A binder for this site on the phosphocarrier protein HPr from Actinomycetota faces a mixed surface. Small hydrocarbon side chains lie among polar and charged ones, many of them acidic. Covering hydrocarbon is usually favorable, but a buried polar group gives up water and needs a new partner.

The target sequence: MPERRVTIGSTVGLHARPASIFVKAAAASPVPVTIGRPGGGQVDARSILAVLALGARYGEEVVLRAEGDGADSVLEELASLLAQDLDADR

The starting antibody Fv: VH: QVQLVQSGAEVKKPGASVKVSCKAFGYTFTSYFIHWVRQAPGQGLEWVGWIIPTIGDTKYAQKFQGRVTMTRDTSISTAYMELSRLRSDDTAVYYCARLQYKNNKLTFDVWGQGTMVTVSS VL: DIQMTQSPSSVSASVGDRVTIACRASQDIRNNLNWYQQRPGKAPQLLIYAASNLQSGVPSRFSGSGSGTDFTLTINSLQPEDFATYYCQQSKFLPYTFGGGTKLEIK

A model of the two together, with the target as the first chain:
Amino acid sequence: MPERRVTIGSTVGLHARPASIFVKAAAASPVPVTIGRPGGGQVDARSILAVLALGARYGEEVVLRAEGDGADSVLEELASLLAQDLDADR
Amino acid sequence: QVQLVQSGAEVKKPGASVKVSCKAFGYTFTSYFIHWVRQAPGQGLEWVGWIIPTIGDTKYAQKFQGRVTMTRDTSISTAYMELSRLRSDDTAVYYCARLQYKNNKLTFDVWGQGTMVTVSS
Amino acid sequence: DIQMTQSPSSVSASVGDRVTIACRASQDIRNNLNWYQQRPGKAPQLLIYAASNLQSGVPSRFSGSGSGTDFTLTINSLQPEDFATYYCQQSKFLPYTFGGGTKLEIK
Repeated sequence: MPERRVTIGSTVGLHARPASIFVKAAAASPVPVTIGRPGGGQVDARSILAVLALGARYGEEVVLRAEGDGADSVLEELASLLAQDLDADR
Repeated sequence: QVQLVQSGAEVKKPGASVKVSCKAFGYTFTSYFIHWVRQAPGQGLEWVGWIIPTIGDTKYAQKFQGRVTMTRDTSISTAYMELSRLRSDDTAVYYCARLQYKNNKLTFDVWGQGTMVTVSS
Repeated sequence: DIQMTQSPSSVSASVGDRVTIACRASQDIRNNLNWYQQRPGKAPQLLIYAASNLQSGVPSRFSGSGSGTDFTLTINSLQPEDFATYYCQQSKFLPYTFGGGTKLEIK
């Protein structure tokens, strides 16, 4: 199963706008995506509640997983998204 | 081959708008953010903003907020930057660049050839 | 915003010389630093990412080092095609910011 490790780049962590943007992009994906902590369980990346409950902080590593046609492209997009500071619009 | 191809040079008067296009070839357009960076003549590089091609969400540098609009058309793998209420100090080469996440780092690994926008009275 | 300061602003050198360019960030960016080469009339091209990693296709005479706030780009045995302007760029926090550039000229 393809996976990608990424360090959270948003200074507020995977909360609020960064979480919303991530879930929106995951929901637009042609394949299902899961996210979790290293060594932890994976949750549905299309569930805002599950993503918020994960509570990943700035500088913490997470693991993305996807399977199916286009999984590598989706993982590349979502990893790039998570690695950036998405809440810097203020 | 992977490349970004931009629209041609523009000459505009103060107060006008310009829309620059950036067409992607040789890769999956929706997999990478497109960033815009400009360079005034004889000057360094200045970040303008980004767009997420899959969902259309954008982020702009504060100095351009309210004057720049970034859009895309995923059916033709093309990103656009429109800058309005042009001033003479907007004269610059405008580049699109794709953001790559590789080996846990973010880079601008592919750049368009640049679009010269000249604003003169 | 993170200020990126490059020095020198220009350097005159001969083919075969060793050149070192410095870049300083106004705050800790760890190794989130990229180097770009820009030849006259051309777009920037990625040379080095994550402070020290060569982009594919970049000759081994280029090297980068540093972490935190102080970084260097070194070019060993300059070639004619290396006469260009070099930019550092931090990729840790938005807005991404670039150094002012270092123009490398033939002596």

All structures and binding outcomes here are computed estimates, and none has been measured. H: and L: mark the antibody's heavy and light chains, and unprefixed residues belong to the target. Numbering runs sequentially along each chain. Each trial modifies the parent sequence, meaning the best design so far.

## Trial 1: H:Phe33Tyr

Problem: Does H:Phe33Tyr improve predicted binding, or is it a liability?

Solution: It's a serious liability. In CDR-H1, H:Phe33 rests against Leu81, Gln84 and Leu86. Tyrosine adds a hydroxyl that may be costly to bury beside the leucines, but the variant cannot be placed reliably on the target, so the cause is uncertain. Phenylalanine stays.

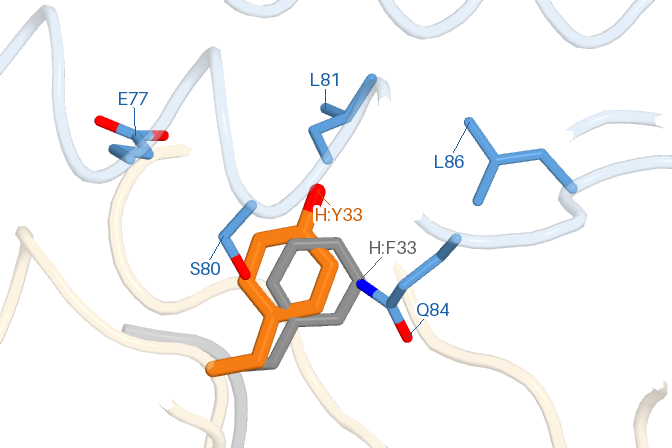
H:Phe33Tyr beside Leu81, Gln84 and Leu86, with the old side chain gray, the new one orange and target residues blue. Only one of the repeated predictions is pictured each time, with dashes for its possible hydrogen bonds; a bond that most other predictions lack is treated as absent in the text.

## Trial 2: H:Ser31His + H:Tyr32Lys

Problem: Suppose we swap in H:Ser31His + H:Tyr32Lys. Would that be an upgrade for predicted binding?

Solution: No, a steep downgrade, and both are dropped. In the parent's CDR-H1, H:Ser31 hydrogen-bonds to the Ser73 backbone and H:Tyr32 grazes Glu76. The variant has no dependable bound structure, and this trial cannot separate the two substitutions.

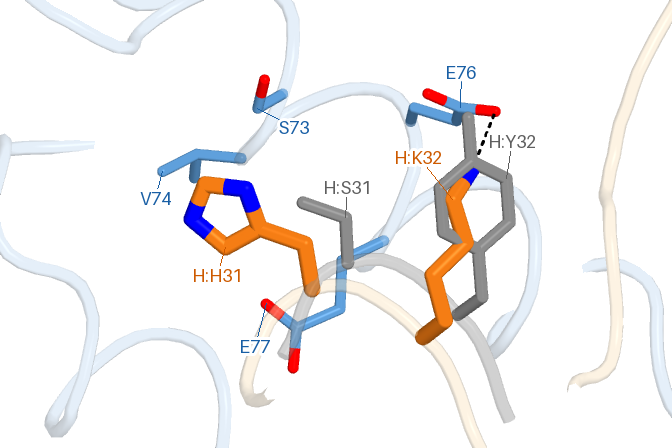
H:Ser31His + H:Tyr32Lys near Ser73, Glu76 and Glu77.

## Trial 3: L:Lys92Arg + L:Tyr96Leu

Problem: Is L:Lys92Arg + L:Tyr96Leu expected to make the binder stickier?

Solution: No, it is predicted to be far less sticky, so the parent sequence stands. In CDR-L3, L:Lys92 only brushes Tyr58, while L:Tyr96 hydrogen-bonds to Gln84. Leucine cannot make that bond, a plausible cost, but with paired changes and no trustworthy pose, the blame is unsettled.

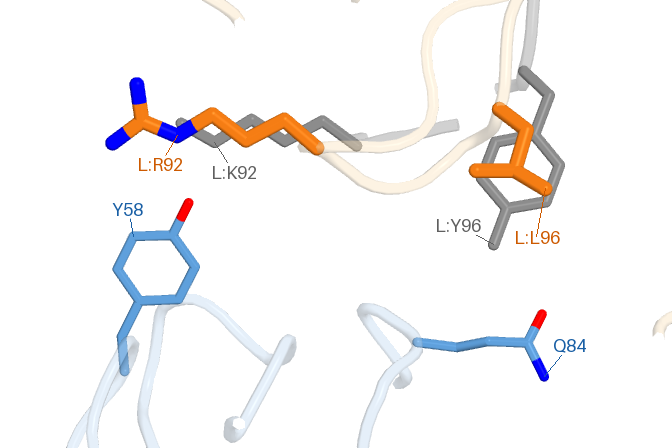
L:Lys92Arg + L:Tyr96Leu overlaid on the parent's pose, with Tyr58 and Gln84.

## Trial 4: H:Thr28Ser + H:Ile55Leu

Problem: Does H:Thr28Ser + H:Ile55Leu help modelled binding, or hurt it?

Solution: It hurts badly, and neither is kept. H:Thr28 in CDR-H1 just reaches Ser73, and H:Ile55 in CDR-H2 lies against Lys24 and Ala25. Removing one methyl group and shifting another looks mild, yet no convincing complex emerges. Exact shape may matter at either position.

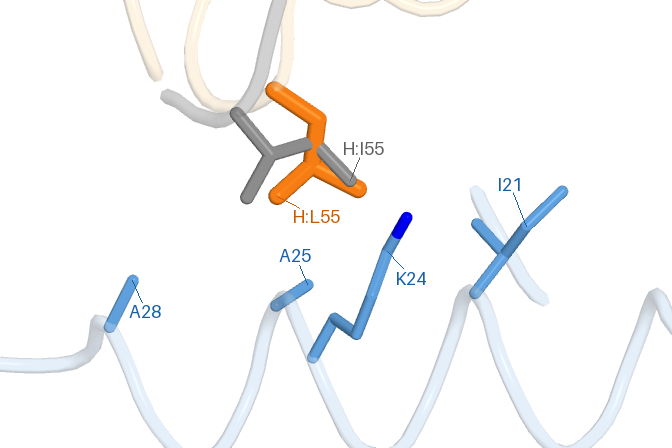
H:Ile55Leu near Ile21, Lys24, Ala25 and Ala28.

## Trial 5: H:Leu99Thr

Problem: Would swapping in H:Leu99Thr be an upgrade for computed binding?

Solution: No, a large downgrade. H:Leu99 in CDR-H3 presses against Gln84. Threonine is shorter and more polar and may leave that space poorly filled, though the variant's placement is too uncertain to tell. Leucine stays.

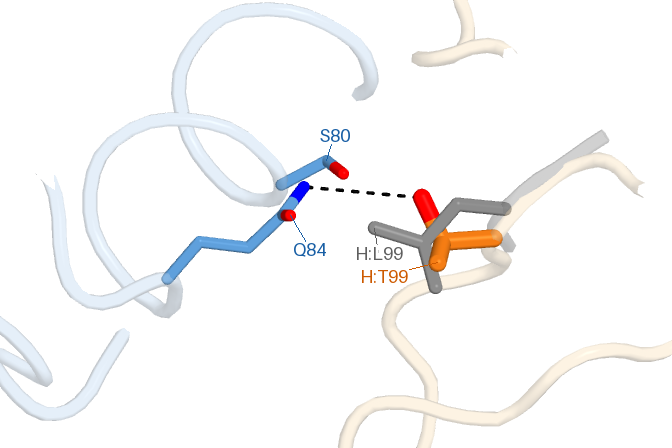
H:Leu99Thr beside Ser80 and Gln84.

## Trial 6: H:Asp57Thr

Problem: Is H:Asp57Thr predicted to make the binder stickier?

Solution: Yes, stickier in the model, and it joins the parent sequence. This CDR-H2 position trades a salt bridge with Lys24 for packing against Ile21. Threonine's methyl group suits a hydrocarbon neighbor, and the salt bridge may not have repaid the cost of stripping water from aspartate.

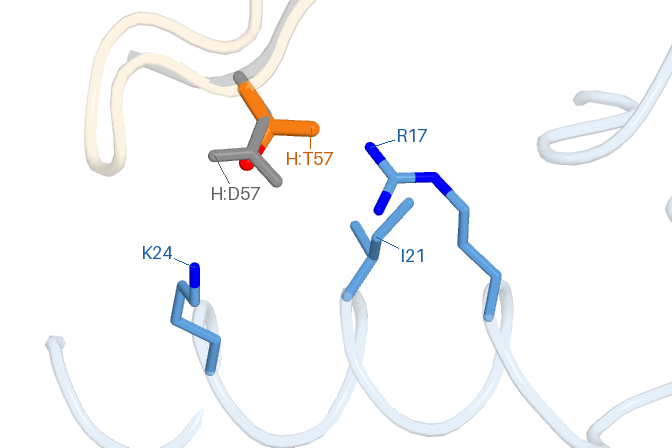
H:Asp57Thr near Arg17, Ile21 and Lys24.

## Trial 7: H:Tyr101Phe + L:Asn53Thr

Problem: Does H:Tyr101Phe + L:Asn53Thr improve predicted binding, or is it a liability?

Solution: It improves the prediction, and both carry forward. In CDR-H3, H:Phe101 keeps tyrosine's contacts with Val6, Ala79, Ser80 and Ala83, and gains a backbone hydrogen bond to Glu76. Elsewhere, H:Ser31 gains a hydrogen bond to Ser73 and contact with Glu76, while H:Phe33 trades Leu86 for Ser80.

A ring without a hydroxyl plausibly suits this mostly nonpolar patch. Neither L:Asn53 nor L:Thr53, in CDR-L2, touches the target consistently, but the effects are not tested separately.

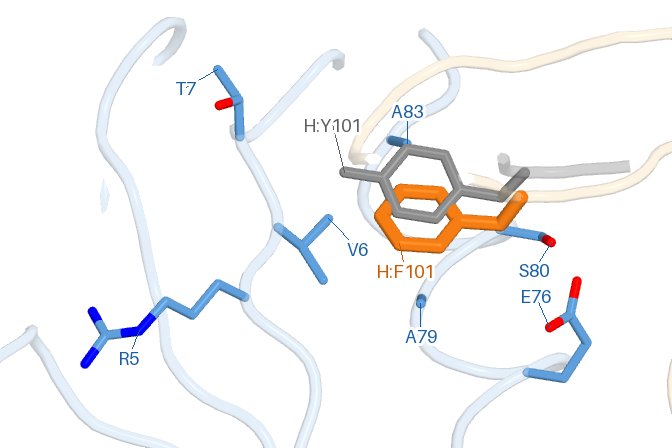
H:Tyr101Phe among Val6, Glu76, Ala79, Ser80 and Ala83.

## Trial 8: H:Asn104Gly

Problem: Suppose H:Asn104Gly goes in. Is that an upgrade for modelled binding?

Solution: No, a downgrade. H:Asn104 in CDR-H3 leans on Val6 and hydrogen-bonds to both the backbone and side chain of Thr7. Glycine makes no lasting contact, so losing the amide's hold on this strand probably explains the result. Asparagine stays.

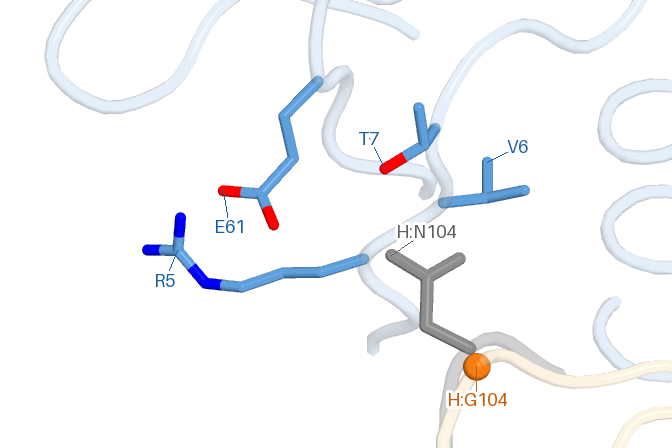
H:Asn104Gly beside Val6 and Thr7.

## Trial 9: H:Thr57Gln

Problem: Is H:Thr57Gln expected to make the binder stickier?

Solution: No, predicted binding is about unchanged, and threonine stays. Glutamine only skims Ile21 and Lys24, yet does about as well as threonine resting against Ile21. This suggests that the earlier gain owes more to removing aspartate than to new packing.

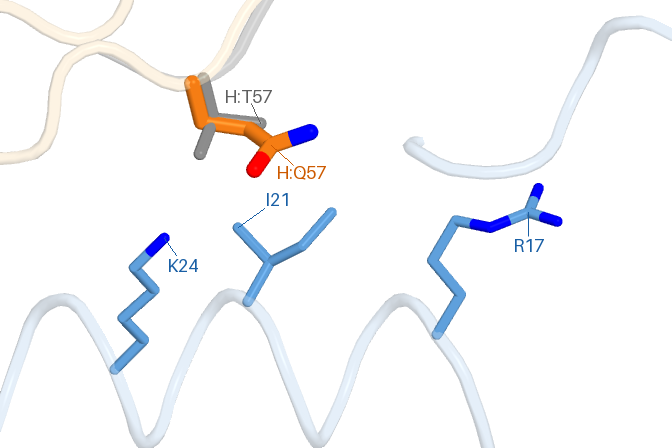
H:Thr57Gln near Arg17, Ile21 and Lys24.

## Trial 10: H:Leu99Asp

Problem: Is H:Leu99Asp an asset or a liability for predicted binding?

Solution: A major liability, and it is discarded. Aspartate puts a charge where leucine meets Gln84, and the model finds no reliable arrangement. Together with the threonine result, this suggests a need for leucine's nonpolar bulk.

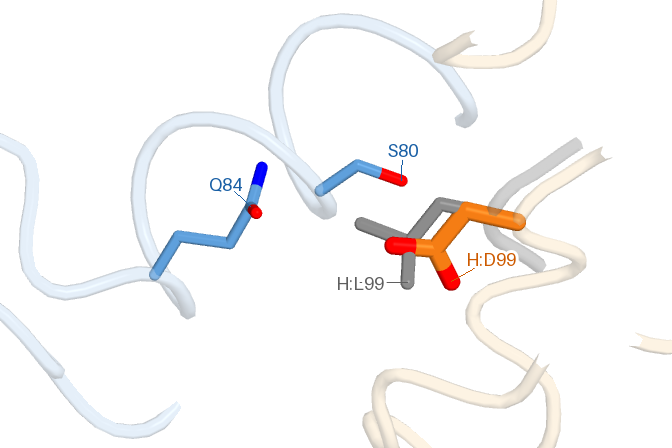
H:Leu99Asp overlaid on the parent's pose, with Ser80 and Gln84.

## Trial 11: H:Ser31His

Problem: Would H:Ser31His on its own be an upgrade for computed binding?

Solution: No, a large downgrade, so serine stays. H:Ser31 hydrogen-bonds to Ser73, nestles against Ser73 and Glu76, and shares a backbone-to-backbone hydrogen bond with Glu77. Histidine retains only the Ser73 packing. Although H:Tyr32 gains a hydrogen bond to Glu76, H:Phe101 loses its own, and H:Thr54 stops packing against Glu77. The ring seems too bulky for this spot.

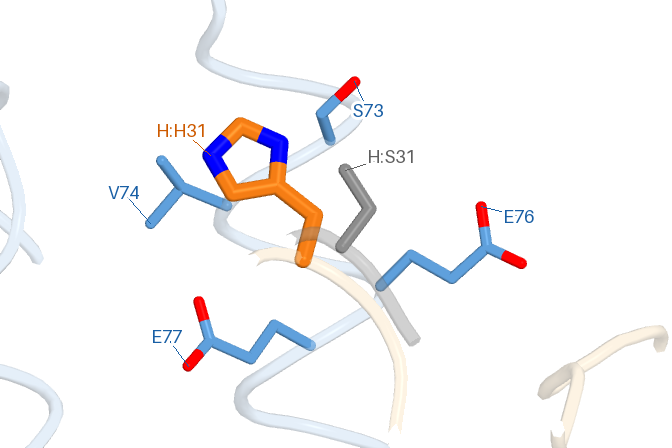
H:Ser31His near Ser73, Glu76 and Glu77.

## Trial 12: L:Phe93Trp

Problem: Is L:Phe93Trp predicted to make the binder stickier?

Solution: No, far less sticky in the model, and phenylalanine remains. L:Phe93 in CDR-L3 sits against Thr11. The larger indole may not fit, but without a credible pose, the contacts cannot explain the loss.

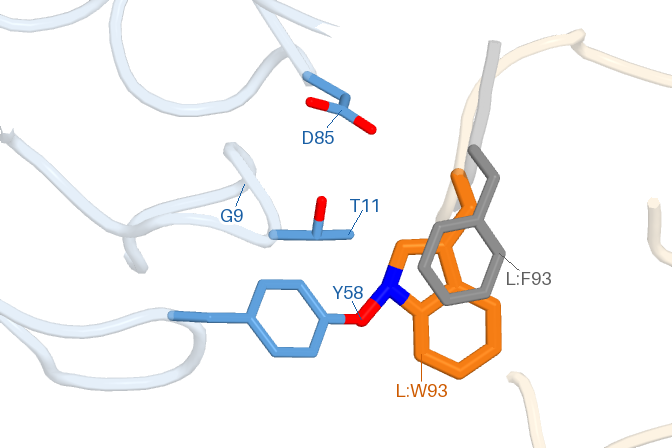
L:Phe93Trp near Thr11, Tyr58 and Asp85.

## Trial 13: H:Ser31Asp

Problem: Does H:Ser31Asp improve predicted binding, or is it a liability?

Solution: It's a severe liability, and the parent sequence stands. Serine fits closely against Ser73, Glu76 and Glu77, whereas the aspartate variant has no well-defined placement. Repulsion from the glutamates is a reasonable guess, perhaps compounded by extra size.

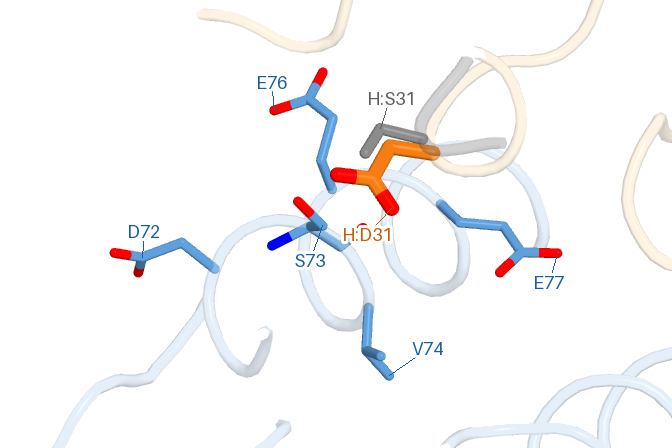
H:Ser31Asp overlaid on the parent's pose, with Asp72, Ser73, Glu76 and Glu77.

## Trial 14: H:Tyr32Asn + L:Lys92Tyr

Problem: Suppose we swap in H:Tyr32Asn + L:Lys92Tyr. Would that upgrade modelled binding?

Solution: No, it's a downgrade, and both are dropped. H:Asn32 replaces packing against Glu76 with a hydrogen bond, and L:Tyr92 turns a glancing contact with Tyr58 into another. H:Thr28 also engages Ser73, and H:Phe33 regains Leu86. However, H:Ser31 loses its Ser73 hydrogen bond and Glu76 contact, and H:Phe101 loses its backbone bond to Glu76. New hydrogen bonds need not bring a net gain, and which substitution is responsible is unclear.

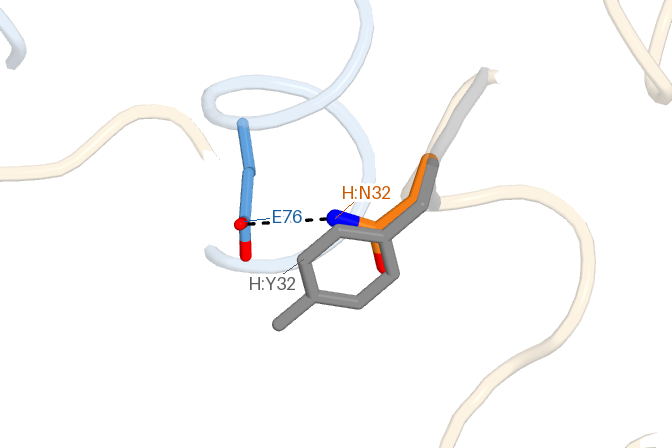
H:Tyr32Asn beside Glu76.

## Trial 15: H:Ser31Ala

Problem: Is H:Ser31Ala expected to make the binder stickier?

Solution: Yes, it is predicted to be stickier, and it is kept. Alanine gives up serine's Ser73 hydrogen bond and Glu76 contact, but preserves the Ser73 packing and the backbone bond with Glu77. H:Thr28 settles against Ser73, while L:Phe93 leaves Thr11. Given the histidine and aspartate results, small size appears to matter more here than a hydroxyl.

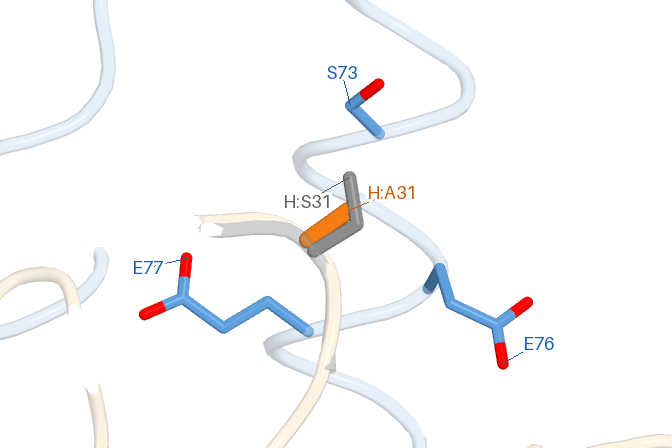
H:Ser31Ala near Ser73, Glu76 and Glu77.

## What this target wants

The best design carries H:Ser31Ala + H:Asp57Thr + H:Tyr101Phe + L:Asn53Thr. Its predicted binding is far better than the starting design's, and its interface is modelled with confidence.

Its sequence: VH: QVQLVQSGAEVKKPGASVKVSCKAFGYTFTAYFIHWVRQAPGQGLEWVGWIIPTIGTTKYAQKFQGRVTMTRDTSISTAYMELSRLRSDDTAVYYCARLQFKNNKLTFDVWGQGTMVTVSS VL: DIQMTQSPSSVSASVGDRVTIACRASQDIRNNLNWYQQRPGKAPQLLIYAASTLQSGVPSRFSGSGSGTDFTLTINSLQPEDFATYYCQQSKFLPYTFGGGTKLEIK

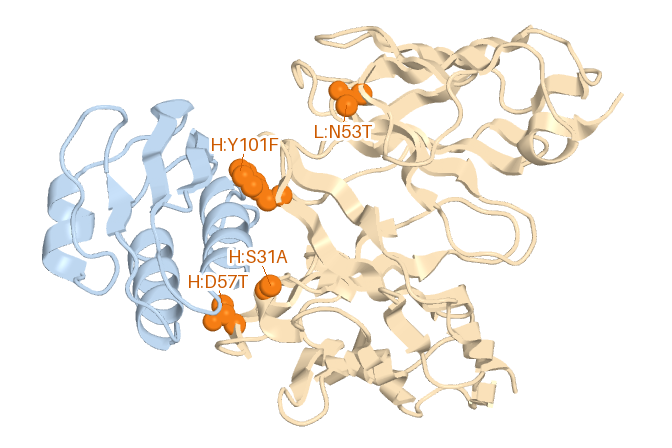
The whole final complex, with the target pale blue, the binder pale orange and the substituted side chains as orange spheres.

The predictions favor nonpolar side chains along the target's helix and the loop after it: H:Phe101 over Val6, Ala79 and Ala83, H:Phe33, H:Leu99 and H:Leu106 around Gln84, and H:Trp50 on Leu86. Hydrogen bonds complete the interface, from H:Asn104 to Thr7, H:Thr54 to Glu77, H:Lys59 to the Ala88 backbone and L:Tyr96 to Gln84.

They also favor a very small, uncharged residue at H:31 and a neutral one, threonine or glutamine, over aspartate at H:57. They argue against bulk or negative charge at H:31, short polar residues at H:99, glycine at H:104, an added hydroxyl at H:33 and a larger ring at L:93.